# Editing a minibinder against Staphylococcus protein vraC

The starting design is a 68-residue minibinder that lies against the Staphylococcus protein vraC through a strand and two helices. The structures here are modeled and the outcomes computed from them, so read every binding effect as a prediction, not a measurement.

Target sequence: MPHYSNVGHTETRHIKVDQTTLHTYQALFDMSLSQEIPLLFFARYWRDFTIFQPFVGAEVMLVDTTLKYVTPLYCDESIKATLTFKSAKQIKNFEQFRFELVLNDSNVIQQTFVRRDS

Starting binder sequence: EWQRIRTRYYEKDGKTYAVVRSPKLTKEIVKALLDNLVEYSPRFRRLVEKGAKVTVTQDGNTVVFRFD

The binder's first strand pairs with a target strand: Gln3, Ile5 and Thr7 make backbone hydrogen bonds with target Leu67, Thr65 and Val63, respectively. Binder Trp2 and Tyr9 flank this pairing with aromatic rings.

The binder's first helix rests on target Phe29 and Leu40 and reaches target Arg47. Its second helix meets the target loop around Glu59 and nearby Met61. Throughout, edited residues belong to the binder, and target residues are marked as such.

## Variant 1: Glu28Gln, Phe44Tyr and Arg46His

The predicted effect of Glu28Gln, Phe44Tyr and Arg46His on binding is negative, so the starting design stays.

In the first helix, Gln28 still lies against target Met31 and Pro38 and adds a backbone hydrogen bond to target Tyr25. In the second, Tyr44 only grazes target Met61, where phenylalanine packed, and His46 loses the salt bridge to target Glu59. The second-helix losses are plausible causes, though the edits are not tested separately.

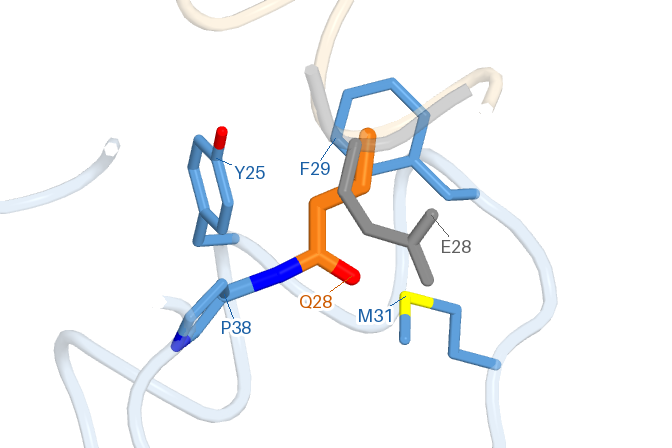
Glu28Gln near target Tyr25, Phe29, Met31 and Pro38, with the old side chain in gray, the new one in orange and target residues in blue. The close-ups each come from a single predicted structure, whose polar contacts are dashed; the text goes by what most predictions agree on, which may be fewer bonds.

## Variant 2: Gln3Val

The Gln3Val variant is predicted to bind about as strongly as the starting design, and it is not kept.

Both residues make the same backbone hydrogen bond with target Leu67. Strand pairing uses main-chain atoms, which probably explains why this side chain can change with little consequence.

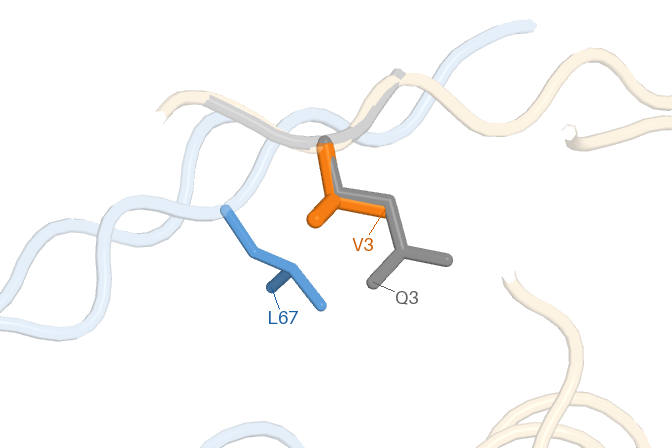
Gln3Val beside target Leu67.

## Variant 3: Arg8Ser, Asn36Ile and Tyr40Ala

After Arg8Ser, Asn36Ile and Tyr40Ala, modeled binding is far worse than that of the starting design, and the edits are dropped.

On the strand, Ser8 loses arginine's hydrogen bond to the backbone of target Val63. In the first helix, Ile36 trades a hydrogen bond to target Gln111 for packing against target Leu40 and Ala43. Ala40 gives up tyrosine's hydrogen bonds to the target helix and its packing against target Trp46, Arg47 and Phe52. That last loss looks dramatic, but a combined variant cannot tell us which edit costs most.

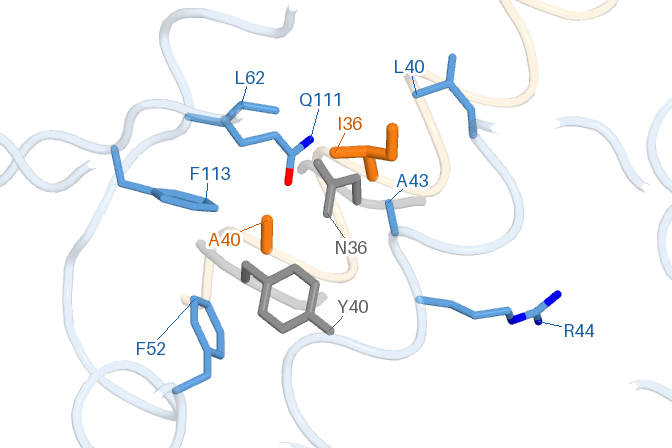
Tyr40Ala and Asn36Ile among target Leu40, Ala43, Arg44, Phe52 and Gln111.

## Variant 4: Asn36Gln

Asn36Gln is predicted to benefit binding, and this variant becomes the best design so far.

Glutamine keeps the amide group and its hydrogen bond to target Gln111, on a side chain one methylene longer. The extra reach may allow a more comfortable geometry. The contacts themselves do not explain the gain, and binder Tyr40 even loses hydrogen bonds to the backbone of target Ala43 and Trp46.

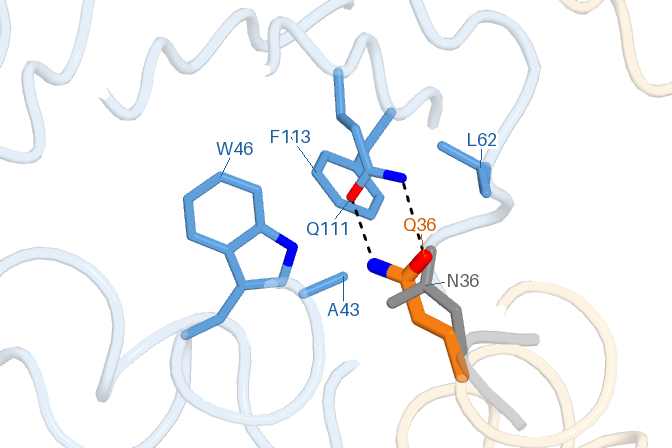
Asn36Gln with target Ala43, Trp46, Leu62, Gln111 and Phe113.

## Variant 5: Tyr9Phe, Arg43Leu and Arg46Leu

Together, Tyr9Phe, Arg43Leu and Arg46Leu have a strongly negative effect on computed binding and are discarded.

Phe9 still rests on target Met61 and Leu62, but without a hydroxyl it cannot hydrogen-bond to the latter's backbone. In the second helix, Leu43 loses a faint contact with target Glu59 and Met61, and Leu46 loses the salt bridge to that glutamate. Binder Gln36 gains packing against target Ala43 and Leu62, apparently too little to replace the polar interactions.

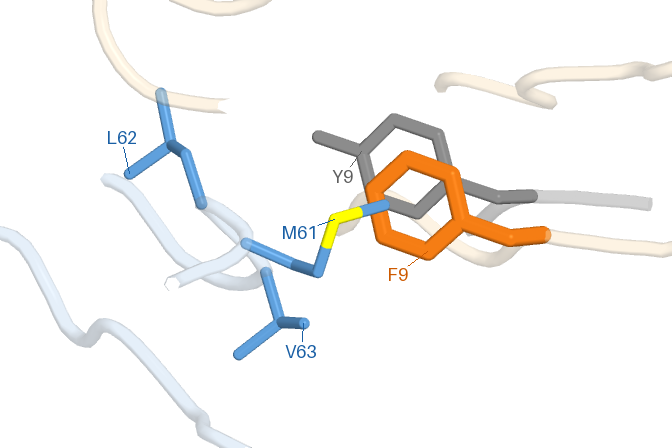
Tyr9Phe beside target Met61, Leu62 and Val63.

## Variant 6: Thr7Tyr

The Thr7Tyr variant is expected to bind less strongly than the best design so far, so Thr7 stays.

Tyrosine preserves the backbone pairing with target Val63, spreads over target Leu62 through Thr65 and hydrogen-bonds to that threonine. Meanwhile, binder Arg8 loses its hydrogen bond to the backbone of target Val63. The bulky ring may disturb the fit of the strand, a reminder that added contacts need not improve a design.

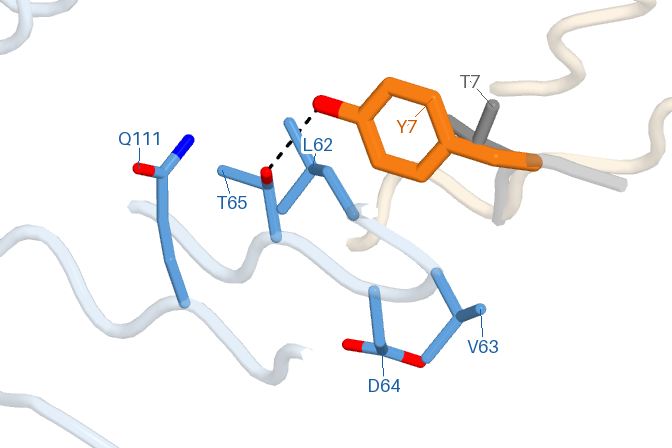
Thr7Tyr along target Leu62, Val63, Asp64 and Thr65.

## Variant 7: Tyr40Ser

Predicted binding after Tyr40Ser is on par with that of the best design so far, and the edit is not adopted.

Serine makes no lasting target contact, whereas tyrosine lay against target Trp46, Arg47 and Phe52 and hydrogen-bonded to the target backbone. The ring therefore seems to contribute less than its contacts suggest. This shifts suspicion in variant 3 toward Arg8Ser, Asn36Ile or the combination.

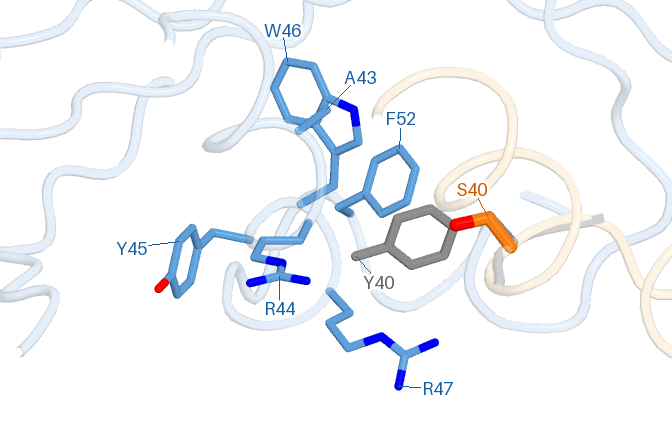
Tyr40Ser facing target Arg44, Trp46, Arg47 and Phe52.

## Variant 8: Trp2Arg, Arg4Leu and Glu28Arg

Trp2Arg, Arg4Leu and Glu28Arg are predicted to be highly detrimental as a set, and none is kept.

Trp2 covers a target patch formed by Thr66, Leu67, Lys68, Val108 and Gln110, of which Arg2 retains only the threonine. Leu4 loses the salt bridge to target Asp64, although binder Arg8 picks one up. Arg28 keeps the packing against target Met31 and Pro38. Losing the broad indole ring is a likely cost, since a flexible, charged chain covers such a patch poorly, but that edit is not isolated.

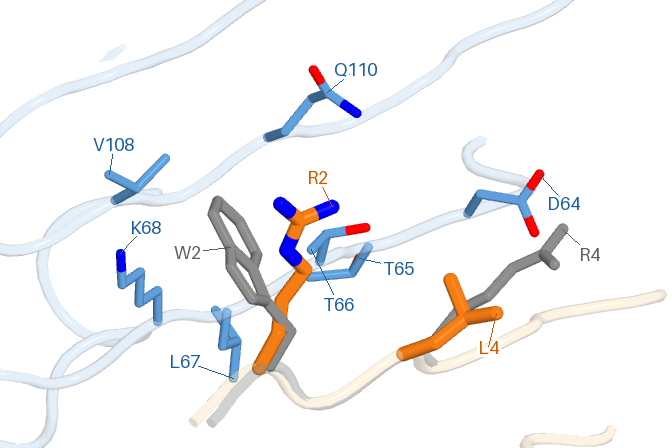
Trp2Arg and Arg4Leu with target Asp64, Thr66, Leu67, Lys68, Val108 and Gln110.

## Variant 9: Phe44Trp

The modeled effect of Phe44Trp on binding is negative, so phenylalanine remains.

In the best design so far, Phe44 only brushes target Met61, and tryptophan makes no stable target contact. Binder Lys31 also slips off target Met31. The larger ring may fit poorly in the second helix, though these small contact changes leave the cause uncertain.

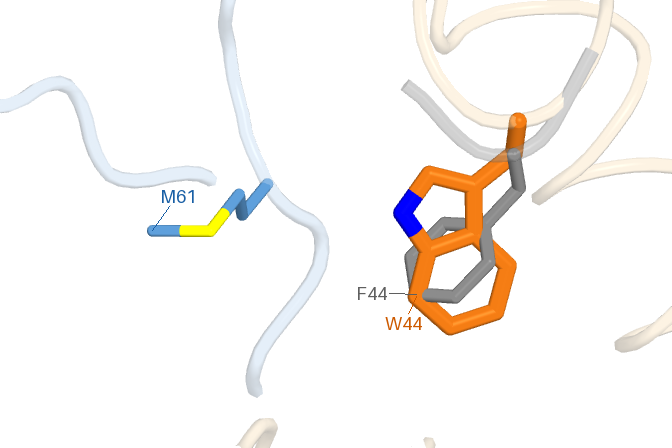
Phe44Trp near target Met61.

## Variant 10: Gln3Val with Gln36 in place

With Gln3Val now made on the Asn36Gln design, the variant is predicted to bind about as strongly as the best design so far. It is set aside.

The backbone hydrogen bond to target Leu67 persists, as before. Binder Arg4 loses its salt bridge to target Asp64 with no evident penalty, suggesting that this pair is dispensable.

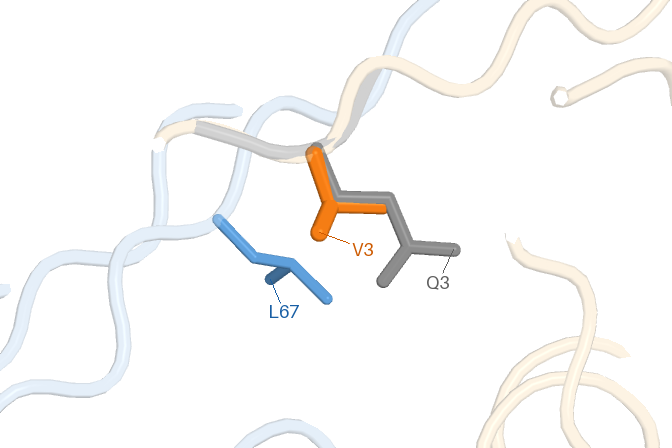
Gln3Val next to target Leu67.

## Variant 11: Ser41Met

Computed binding after Ser41Met is better than that of the best design so far, and the edit is carried forward with Asn36Gln.

Position 41 lies in the loop between the binder's helices, where serine scarcely reaches target Val60. Methionine extends to pack against target Met61 and Leu62. Its long, flexible, nonpolar side chain probably buries hydrophobic surface that serine leaves uncovered.

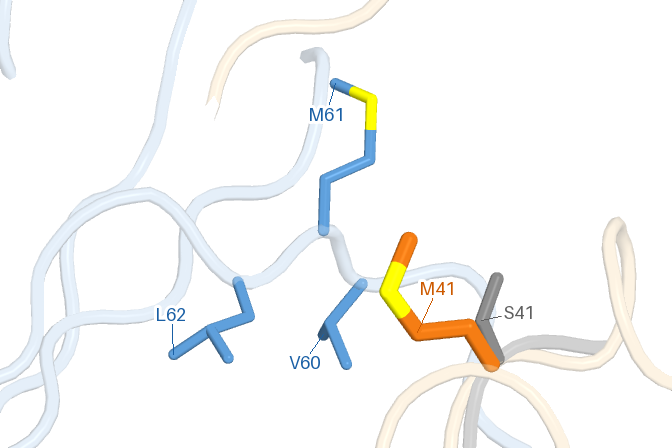
Ser41Met with target Val60, Met61 and Leu62.

## Variant 12: Ile5Val, Tyr9Trp and Leu33Lys

Ile5Val, Tyr9Trp and Leu33Lys are expected to harm binding greatly, and the set is dropped.

Val5 keeps the backbone pairing with target Thr65 but no longer packs against it. Trp9 holds on to target Met61 while losing both packing and hydrogen bonding with target Leu62. In the first helix, Lys33 leaves target Leu40 and hydrogen-bonds to target Thr65, putting a charge where a nonpolar side chain sat. Each edit removes packing, so any could contribute.

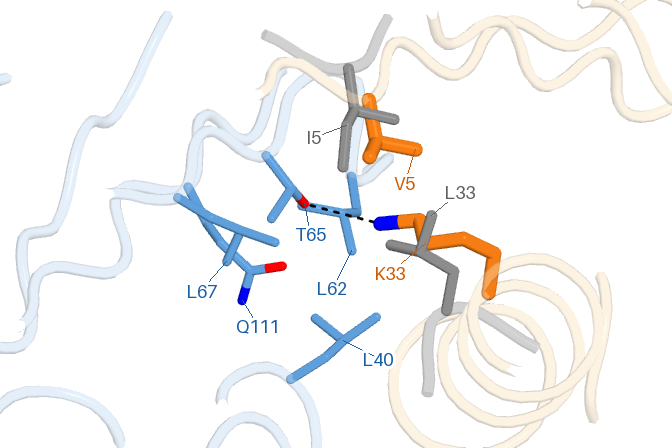
Ile5Val and Leu33Lys among target Leu40, Leu62, Thr65 and Leu67.

## Variant 13: Gln3Val, Glu39Arg and Tyr40Asp

The combined effect of Gln3Val, Glu39Arg and Tyr40Asp on predicted binding is positive, and all three join the best design so far.

Val3 keeps the backbone bond to target Leu67. At the end of the first helix, the salt bridge to target Arg47 passes from Glu39 to Asp40, replacing the tyrosine's contacts. Arg39 lies against target Arg44 despite their like charges. Elsewhere, binder Ile5 gains packing with target Leu67, and binder Lys31 and Ala32 gain hydrogen bonds to target Phe29 and Tyr25, respectively.

Because Gln3Val alone is neutral, the helix edits are the likelier source of the gain, but neither can be credited individually.

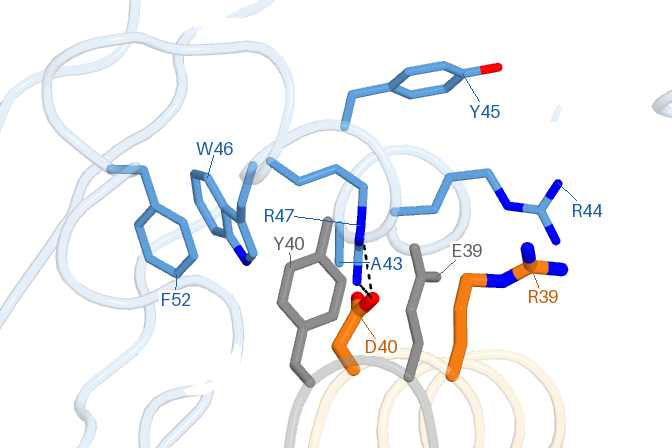
Tyr40Asp and Glu39Arg facing target Arg44, Trp46, Arg47 and Phe52.

## Variant 14: Arg46Lys

The Arg46Lys variant is modeled to bind about as strongly as the best design so far, and arginine is retained.

Lysine preserves the salt bridge to target Glu59. This suggests that a positive charge here matters more than the particular group that carries it.

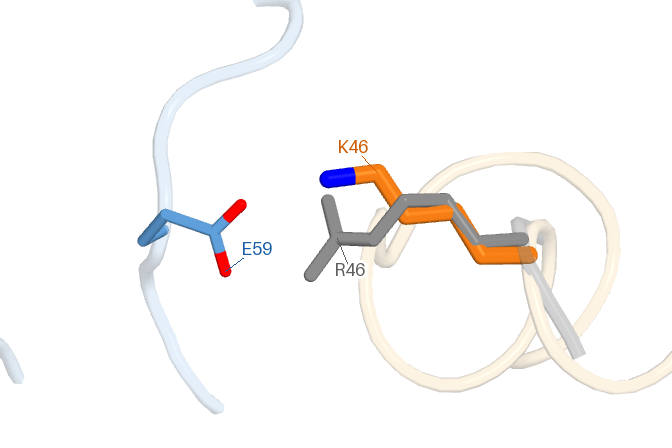
Arg46Lys beside target Glu59.

## Variant 15: Arg4Leu, Phe44Asp and Arg46Glu

After Arg4Leu, Phe44Asp and Arg46Glu, predicted binding is worse than that of the best design so far, which stays unchanged.

Leu4 contacts target Thr66 instead of Asp64, and binder Arg8 again takes over the salt bridge. Asp44 loses the packing against target Met61, and Glu46 cannot pair with target Glu59. Acidic side chains near that glutamate may be unfavorable, though the separate costs are unknown.

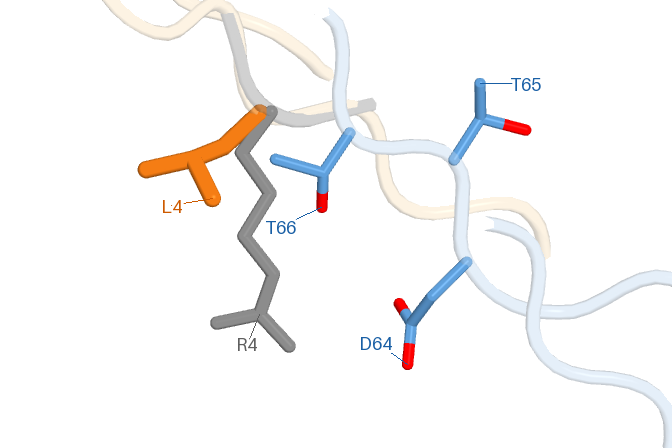
Arg4Leu near target Asp64, Thr65 and Thr66.

## Variant 16: Glu1Asp, Arg4Glu and Glu28Arg

Glu1Asp, Arg4Glu and Glu28Arg are predicted to be roughly neutral for binding and are not carried forward.

Asp1, like glutamate, only skims target Leu67 through Tyr69. Glu4 gives up the salt bridge to target Asp64, while Arg28 stays against target Met31 and Pro38. Tolerance of these charge reversals suggests that neither charge is essential, and it points further toward Trp2Arg as the costly edit in variant 8.

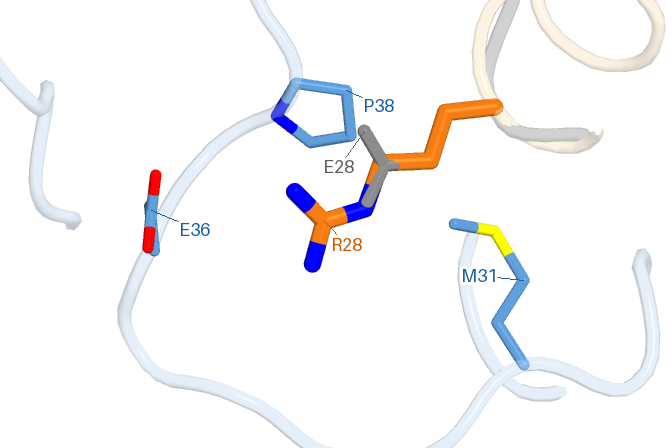
Glu28Arg with target Met31, Glu36 and Pro38.

## The final design

The best design overall is variant 13, which carries Gln3Val, Asn36Gln, Glu39Arg, Tyr40Asp and Ser41Met. Its predicted binding is far better than that of the starting design, and its interface is modeled with confidence.

Final binder sequence: EWVRIRTRYYEKDGKTYAVVRSPKLTKEIVKALLDQLVRDMPRFRRLVEKGAKVTVTQDGNTVVFRFD

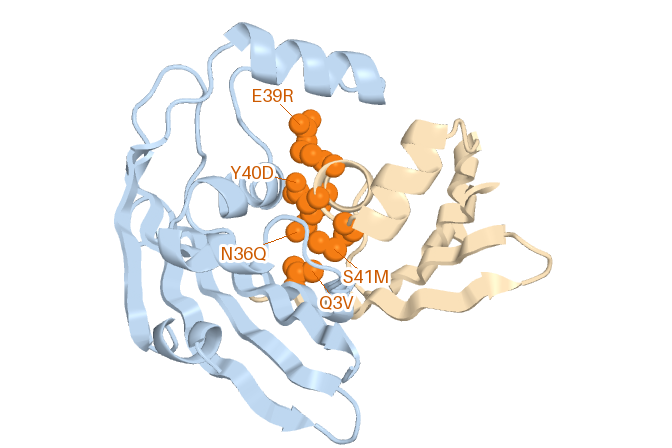
The whole final complex, with the target in pale blue, the binder in pale orange and side chains that differ from the start as orange spheres.

## What vraC wants from a binder

The predictions favor a binder strand paired with target Val63, Thr65 and Leu67, with tryptophan at position 2, isoleucine at 5, a compact threonine at 7, arginine at 8 and tyrosine at 9. Apart from position 7, these preferences rest on combined edits. Binder positions 1, 3, 4 and 28 appear more forgiving.

The clearest predicted gains come from glutamine at 36, hydrogen-bonded to target Gln111, and methionine at 41, which in the final model nestles against target Val60, Met61 and Phe113. The models also favor nonpolar leucine at 33, Arg39 together with an Asp40 that pairs with target Arg47, phenylalanine at 44, and a positive residue at 46 facing target Glu59.

They disfavor a bulky tyrosine at 7 and tryptophan at 44. They also disfavor combinations that replace the rings at 2 or 9, charge position 33, remove the amide at 36 or take the positive charge from 46.